User: What chemical problem does this site on RimI, the ribosomal protein S18 acetylase from Desulfoluna, pose for a nanobody?

Target: MTTHRPIAETDWPRILDIQRECYAQHFRESLEALKSRWAFSPDTCLVAEGPSGIIGYALSHPWRQGHAPALGIPLDEGISPDLLYIHDVAVSKGARGSGAASLLVRALTACAVANGLNRMALTSVQKSAPFWTRHGFTPAAVDDALESYGDDAVYMVSPLPV

Starting nanobody: QVQLVESGGGLVQPGGSLRLSCAASGFTSDIYFAGWYRQAPGKQRELVARFSRYGFTRYADSVKGRFTISGDNAKNTVYLQMNSLKPEDTAVYYCNAIELPEGDPLTVYQYWGQGTQVTVSS

Predicted structure:
């Protein structure tokens, strides 16, 4: 059975292992960079747990539409948010097909609604756009250059069903 | 059908206390977030306090140290203990709940109560 909960300090070694499984080296971020997302918005950062431990994680935070934070750089304070930006949703290869990624997206949707936000956004990489399309995301305009995300990056937005 | 019913509002002097209750019924799945919002005349509705089913709480800065949110799962009831009340706490207070139903991964339901008036007057 797969459940989810907020990230705890002790989860980070396993979160880094899952990042290494899921992302090519140039997308991998330092512990400091990932923890900055968690520190910025701890109640919107989650792990998925299966019987043998953590099998996935999600990092998200309030942000501005049309902007994608640069990879590897800690977040700047003082933004005026209008959406929940999904930085990362990753599931261990051994747990794919378990529903863990969909469970995490549901939980992030609840977080966005609870924070008074009516949209979510992300930048898809590594050909993940079809997954996000199945979850109601569509390509949208972005003001920032996506060069740090690679040639296949797509900025995507989902209106929430509130 | 889902209902949220607030009670406990009223008129109180500055420095006084009130305890708001929100009785919840008709939910078919677990409540993911439960909380209290308020709206003063001419202002937007704002968060007062919220907790999640996994233990996180959030308070507006203006109420930290004075207000405490709590729940009683056996009674399906959410409470807001309001101490050291000030005139700026005068507002209609609304119970809020977010339900995470089985099914579509983007589907959540948000519910609001009808509100209970809190008036803090000198």
């Amino acid at each position: 059975m797969t459940t989810h909960r907020p990230i705890a300090e002790t989860d980070w070694p396993r979160i880094l292992d899952i990042q290494r499984e899921c992302y090519a080296q140039h997308f991998r971020e330092s512990l400091e960079a990932l923890k900055s997302r968690w520190a910025f918005s701890p109640d919107t950062c989650l792990v998925a747990e299966g019987p043998s431990g953590i099998i996935g994680y999600a990092l998200s935070h309030p942000w501005r539409q049309g902007h994608a934070p640069a990879l590897g750089i800690p977040l700047d304070e003082g933004i005026s948010p209008d959406l929940l930006y999904i930085h990362d949703v990753a599931v261990s290869k051994g747990a794919r097909g378990s529903g863990a990624a969909s469970l995490l997206v549901r939980a992030l949707t609840a977080c966005a609604v609870a924070n008074g936000l009516n949209r979510m956004a992300l930048t898809s990489v590594q050909k993940s756009a079809p997954f996000w399309t199945r979850h109601g995301f569509t390509p949208a305009a972005v003001d920032d250059a996506l060069e740090s995300y690679g040639d296949d990056a797509v900025y995507m937005v989902s209106p929430l069903p509130v | 059908q889902v209902q949220l019913v607030e009670s406990g509002g009223g008129l109180v002097q500055p420095g006084g206390s009130l305890r708001l209750s929100c009785a919840a019924s008709g939910f078919t799945s677990d409540i993911y977030f439960a909380g209290w919002y308020r709206q003063a005349p001419g202002k937007q509705r704002e968060l007062v306090a919220r907790f999640s089913r996994y233990g996180f709480t959030r308070y507006a800065d203006s109420v930290k140290g004075r207000f405490t949110i709590s729940g009683d799962n056996a009674k399906n009831t959410v409470y807001l203990q309001m101490n050291s009340l000030k005139p700026e706490d005068t507002a209609v207070y609304y119970c809020n709940a977010i339900e995470l139903p089985e099914g579509d991964p983007l589907t959540v339901y948000q519910y609001w109560g009808q509100g209970t008036q809190v008036t803090v007057s000198s």

Model: The binder must cover a helix face of small, nonpolar side chains (Ala110, Cys111, Val113, Ala114) while accommodating polar His4, Asp43 and Arg106 around it. All structures and binding effects here are computer predictions, not laboratory measurements. Nanobody numbering is sequential.

User: How does the binder mutation Tyr32Arg compare with the starting design?

Model: It is predicted to fall short. In CDR1, Tyr32 hydrogen-bonds to the target's His4 and rests against His4, Ala107 and Ala110. Arginine yields no reliable pose, perhaps because a flexible, charged chain replaces that ring poorly.

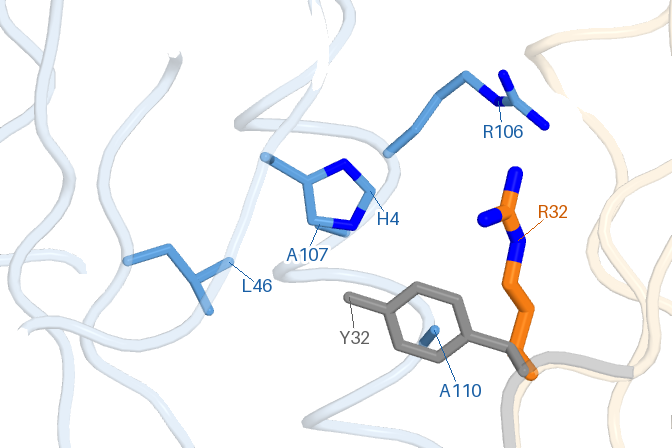
Tyr32Arg overlaid on the earlier pose near His4 and Ala110, with the old side chain gray, the new orange and target residues blue. Throughout, dashed lines are the polar contacts of just the one model drawn; the discussion ignores those that don't recur across predictions.

User: Characterise the outcome of Asp104Tyr.

Model: Predicted binding is essentially unchanged. This CDR3 residue only grazes the target, at Arg106 before and Ser102, Arg134 and His135 afterwards, while the binder's Pro105 leaves His135. The aspartate stays.

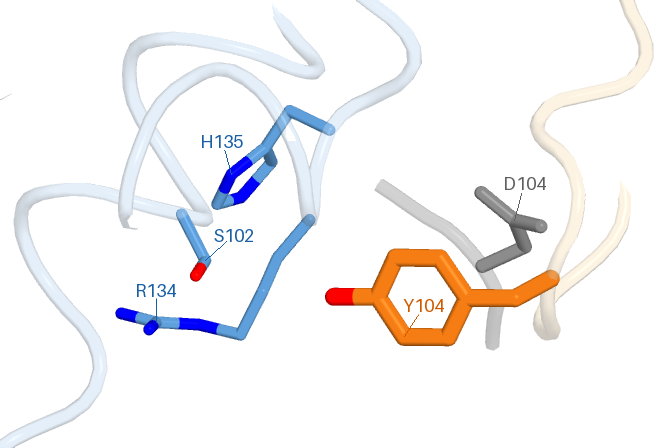
Asp104Tyr beside target Ser102, Arg134 and His135.

User: Describe Val108Asp or two.

Model: Predicted decline. Val108 in CDR3 lies against the target's Thr109, Ala110 and Val113. Aspartate leaves the pose uncertain, probably because burying a charge there is costly.

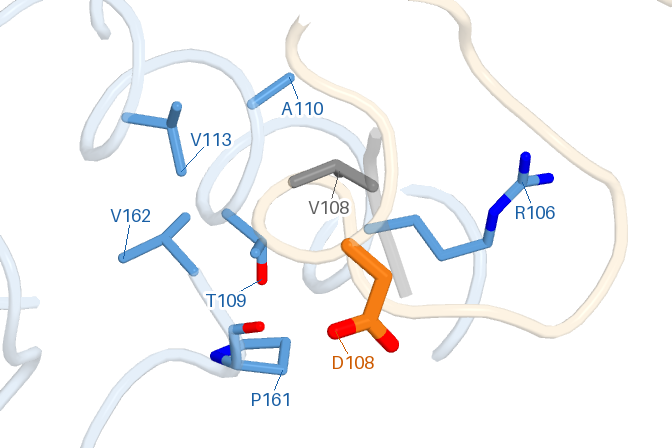
Val108Asp overlaid on the earlier pose near target Thr109, Ala110 and Val113.

User: Predict the consequence of Tyr54Asp/Leu100Ile.

Model: Probably no change in engagement. Either residue at CDR2 position 54 merely brushes the target's His4. In CDR3, Ile100 trades leucine's packing and backbone hydrogen bond with Arg106 for contact with Ala110. Neither mutation is kept.

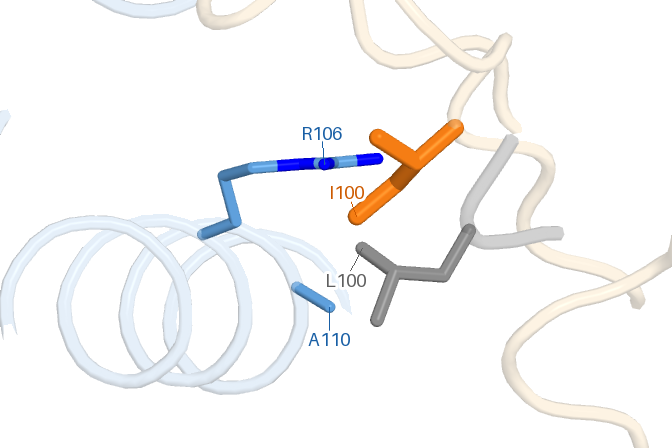
Leu100Ile with target Arg106 and Ala110.

User: Does Phe56Ile/Arg58Asn bind better or worse?

Model: Worse, in the model. In CDR2, Phe56 leans on the target's Pro6 and Asp43, and Arg58 forms a salt bridge with Asp43. No dependable pose emerges, and the pair cannot show which mutation is responsible.

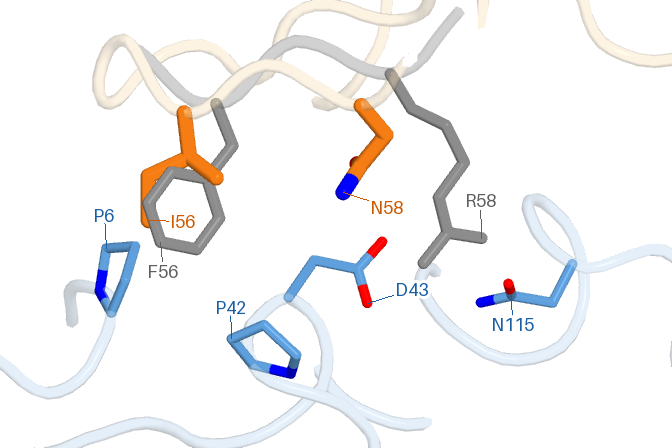
Phe56Ile/Arg58Asn near target Pro6, Pro42 and Asp43.

User: Explain briefly what Tyr32Lys/Phe33Leu does.

Model: It erodes predicted binding. Both CDR1 rings go, including Phe33, which covers the target's Ala110, Cys111 and Ala114. The pose becomes uncertain, and either loss could be the cause.

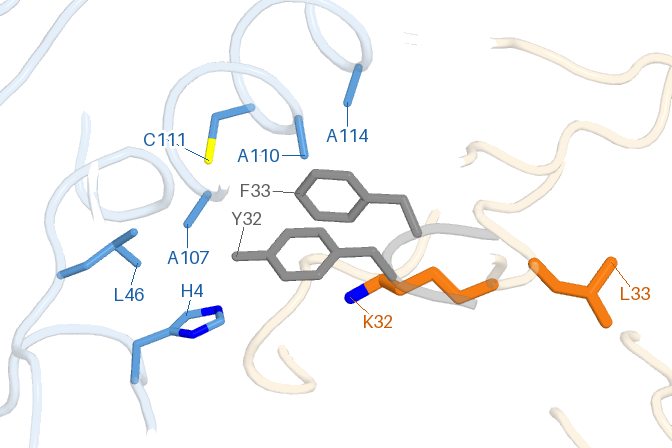
Tyr32Lys/Phe33Leu overlaid on the earlier pose near target His4, Ala110 and Ala114.

User: How does Arg58Leu compare with the running best?

Model: It falls short in the prediction, with no trustworthy pose. Leucine cannot pair with the target's Asp43, which suggests that the salt bridge matters.

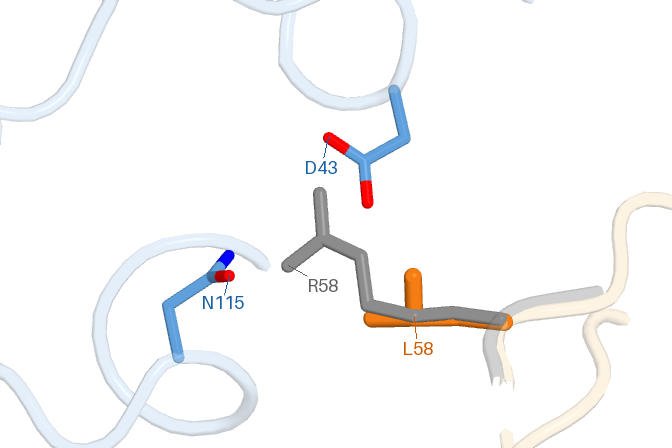
Arg58Leu overlaid on the earlier pose near target Asp43 and Asn115.

User: Characterise the outcome of Tyr32His.

Model: Impaired binding is predicted, again without a settled pose. Histidine is aromatic but smaller and more polar, so it may not span the target's His4 and alanines as tyrosine does. The starting design remains the running best.

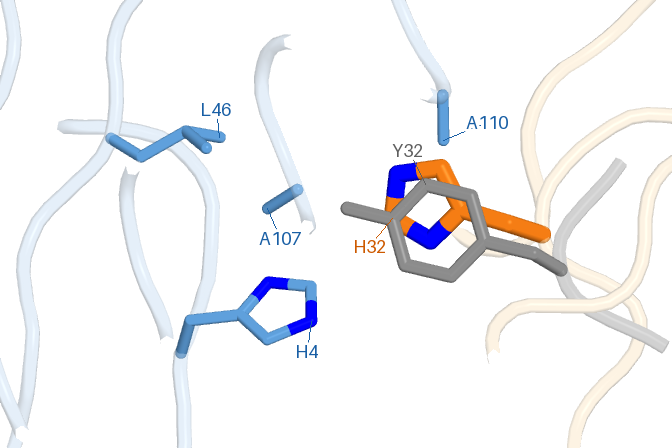
Tyr32His near target His4, Ala107 and Ala110.

User: Sum up Tyr54Trp.

Model: A large predicted improvement, making it the running best. Where tyrosine only skims the target's His4, tryptophan lies across His4, Arg5 and Pro6; its broader ring plausibly reaches strand surface that tyrosine and aspartate miss. The binder's Arg58 also gains a hydrogen bond to Ser41, while Pro105 loses its His135 contact.

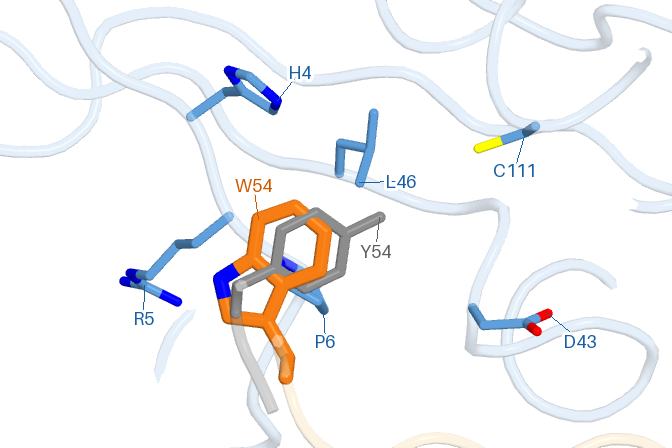
Tyr54Trp with target His4, Arg5 and Pro6.

User: Predict the consequence of Phe33Leu alone.

Model: Probably much weaker engagement, with no reliable pose. The target's Ala110, Cys111 and Ala114 form a low surface that a flat ring seems to cover better than a branched chain.

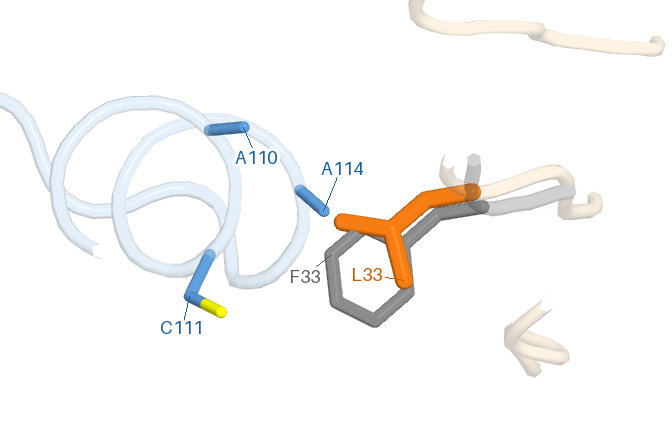
Phe33Leu near target Ala110, Cys111 and Ala114.

User: Does Phe33Tyr bind better or worse?

Model: About the same, as modelled, so it is not kept. Tyrosine preserves all three of those contacts. The binder's Pro105 gains contacts with the target's Val105, Arg106 and Thr109, while Gln110 leaves Val113.

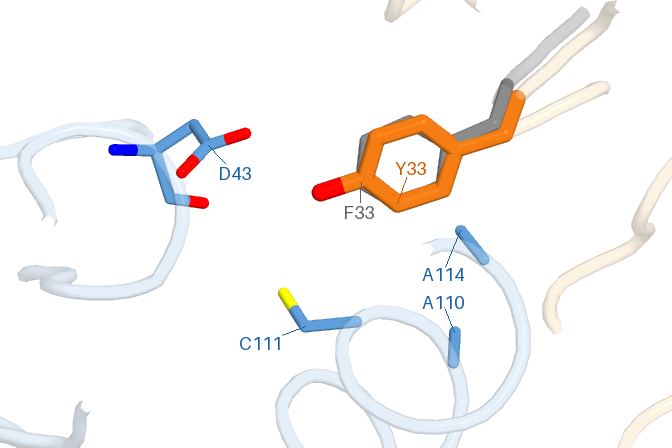
Phe33Tyr near target Asp43, Ala110, Cys111 and Ala114.

User: Explain briefly what Phe56Thr does.

Model: It boosts predicted binding and becomes the running best. Phenylalanine touches the target's Pro6, Pro42 and Asp43, whereas threonine makes no consistent contact, and Arg58 loses its bond to Ser41. These losses do not explain the gain.

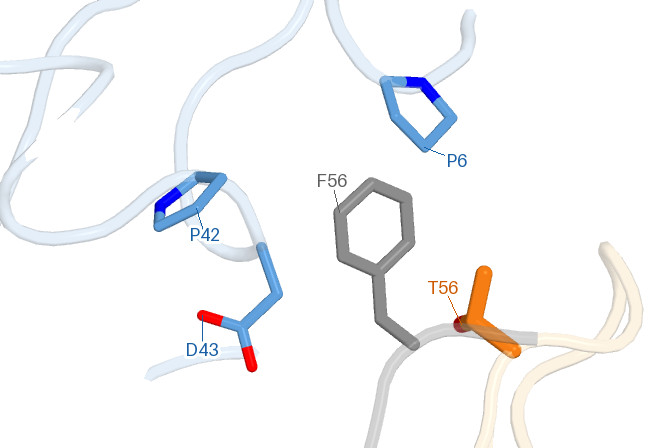
Phe56Thr near target Pro6, Pro42 and Asp43.

User: How does Phe33Val/Arg50Lys compare?

Model: It is predicted to trail the running best. Val33 reaches only the target's Ala114. In CDR2, Lys50 keeps arginine's salt bridge to Asp43 and hydrogen bond to the Ala114 backbone, but loses the Ala114 packing and Asn115 bond. Framework Tyr37 also loses its bond to Ala114. Losing the ring may contribute, but the mutations cannot be separated.

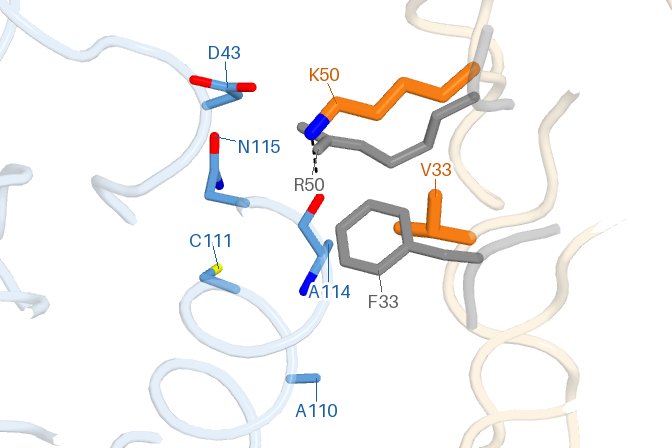
Phe33Val/Arg50Lys near target Asp43, Ala114 and Asn115.

User: Characterise the outcome of Phe33Tyr/Arg50Leu.

Model: Improved binding is predicted, and both mutations are kept. Tyr33 preserves the ring's contacts. Leu50 gives up arginine's polar bonds but still sits against the target's Ala114. The binder's Tyr37 gains hydrogen bonds to the Val113 and Gly116 backbones, while Tyr32 loses its His4 bond and Ala110 contact. Leucine may let the framework settle against the helix end, but it is never tried alone.

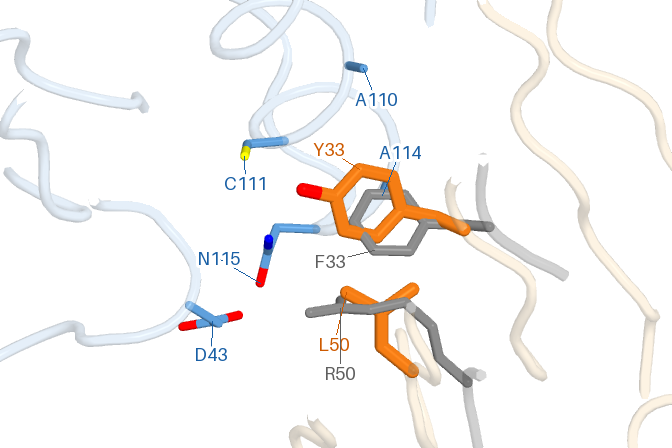
Phe33Tyr/Arg50Leu near target Asp43, Ala114 and Asn115.

User: Sum up Thr56Phe.

Model: Predicted decline, so threonine stays. Threonine hardly reaches the target's Asp43, while phenylalanine again touches Pro6, Pro42 and Asp43. Tyr32 recovers its lost contacts and Tyr33 bonds to Asp43, though Leu100 leaves Ala110. The added contacts do not explain the result, but threonine is favored in both backgrounds.

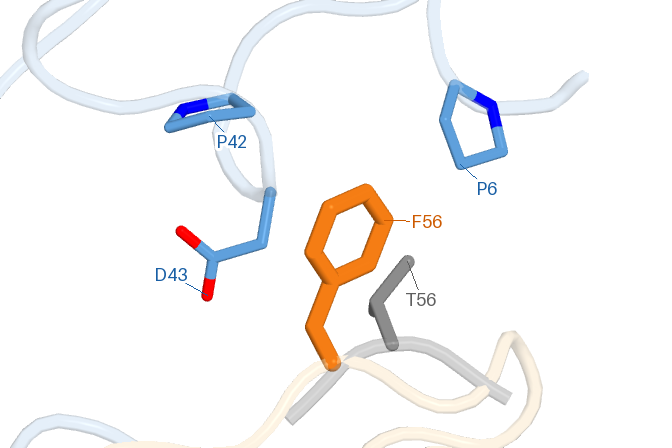
Thr56Phe near target Pro6, Pro42 and Asp43.

User: Which design is best overall?

Model: Phe33Tyr/Arg50Leu/Tyr54Trp/Phe56Thr, which has a confidently modelled interface and is predicted to bind far better than the start.

Final nanobody: QVQLVESGGGLVQPGGSLRLSCAASGFTSDIYYAGWYRQAPGKQRELVALFSRWGTTRYADSVKGRFTISGDNAKNTVYLQMNSLKPEDTAVYYCNAIELPEGDPLTVYQYWGQGTQVTVSS

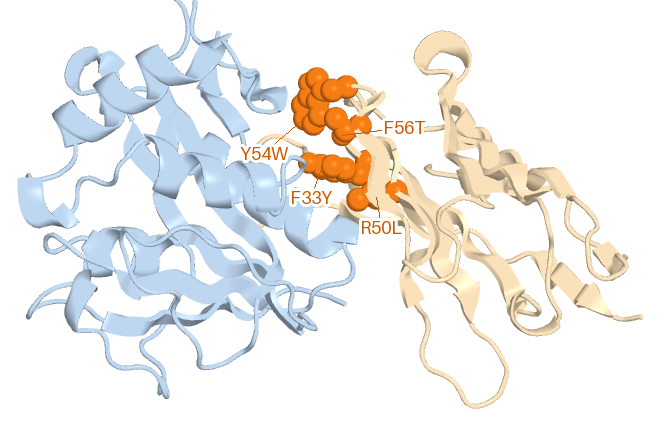
The final complex, with the target pale blue, the binder pale orange and the mutated side chains as orange spheres.

User: What does this target want from a binder?

Model: The predictions favor an aromatic ring at binder position 33 over the target's Ala110, Cys111 and Ala114, tryptophan at 54 across His4, Arg5 and Pro6, and tyrosine at 32 beside His4. Arg58 supplies the charge opposite Asp43, and Tyr37 bonds to the backbone at the helix end. Nonpolar Ile98, Leu100 and Val108 line the helix, and leucine suits position 50, at least alongside Tyr33.

The predictions disfavor basic residues or histidine at 32, aliphatic replacements at 33, phenylalanine at 56, removing the charge at 58, and aspartate at 108.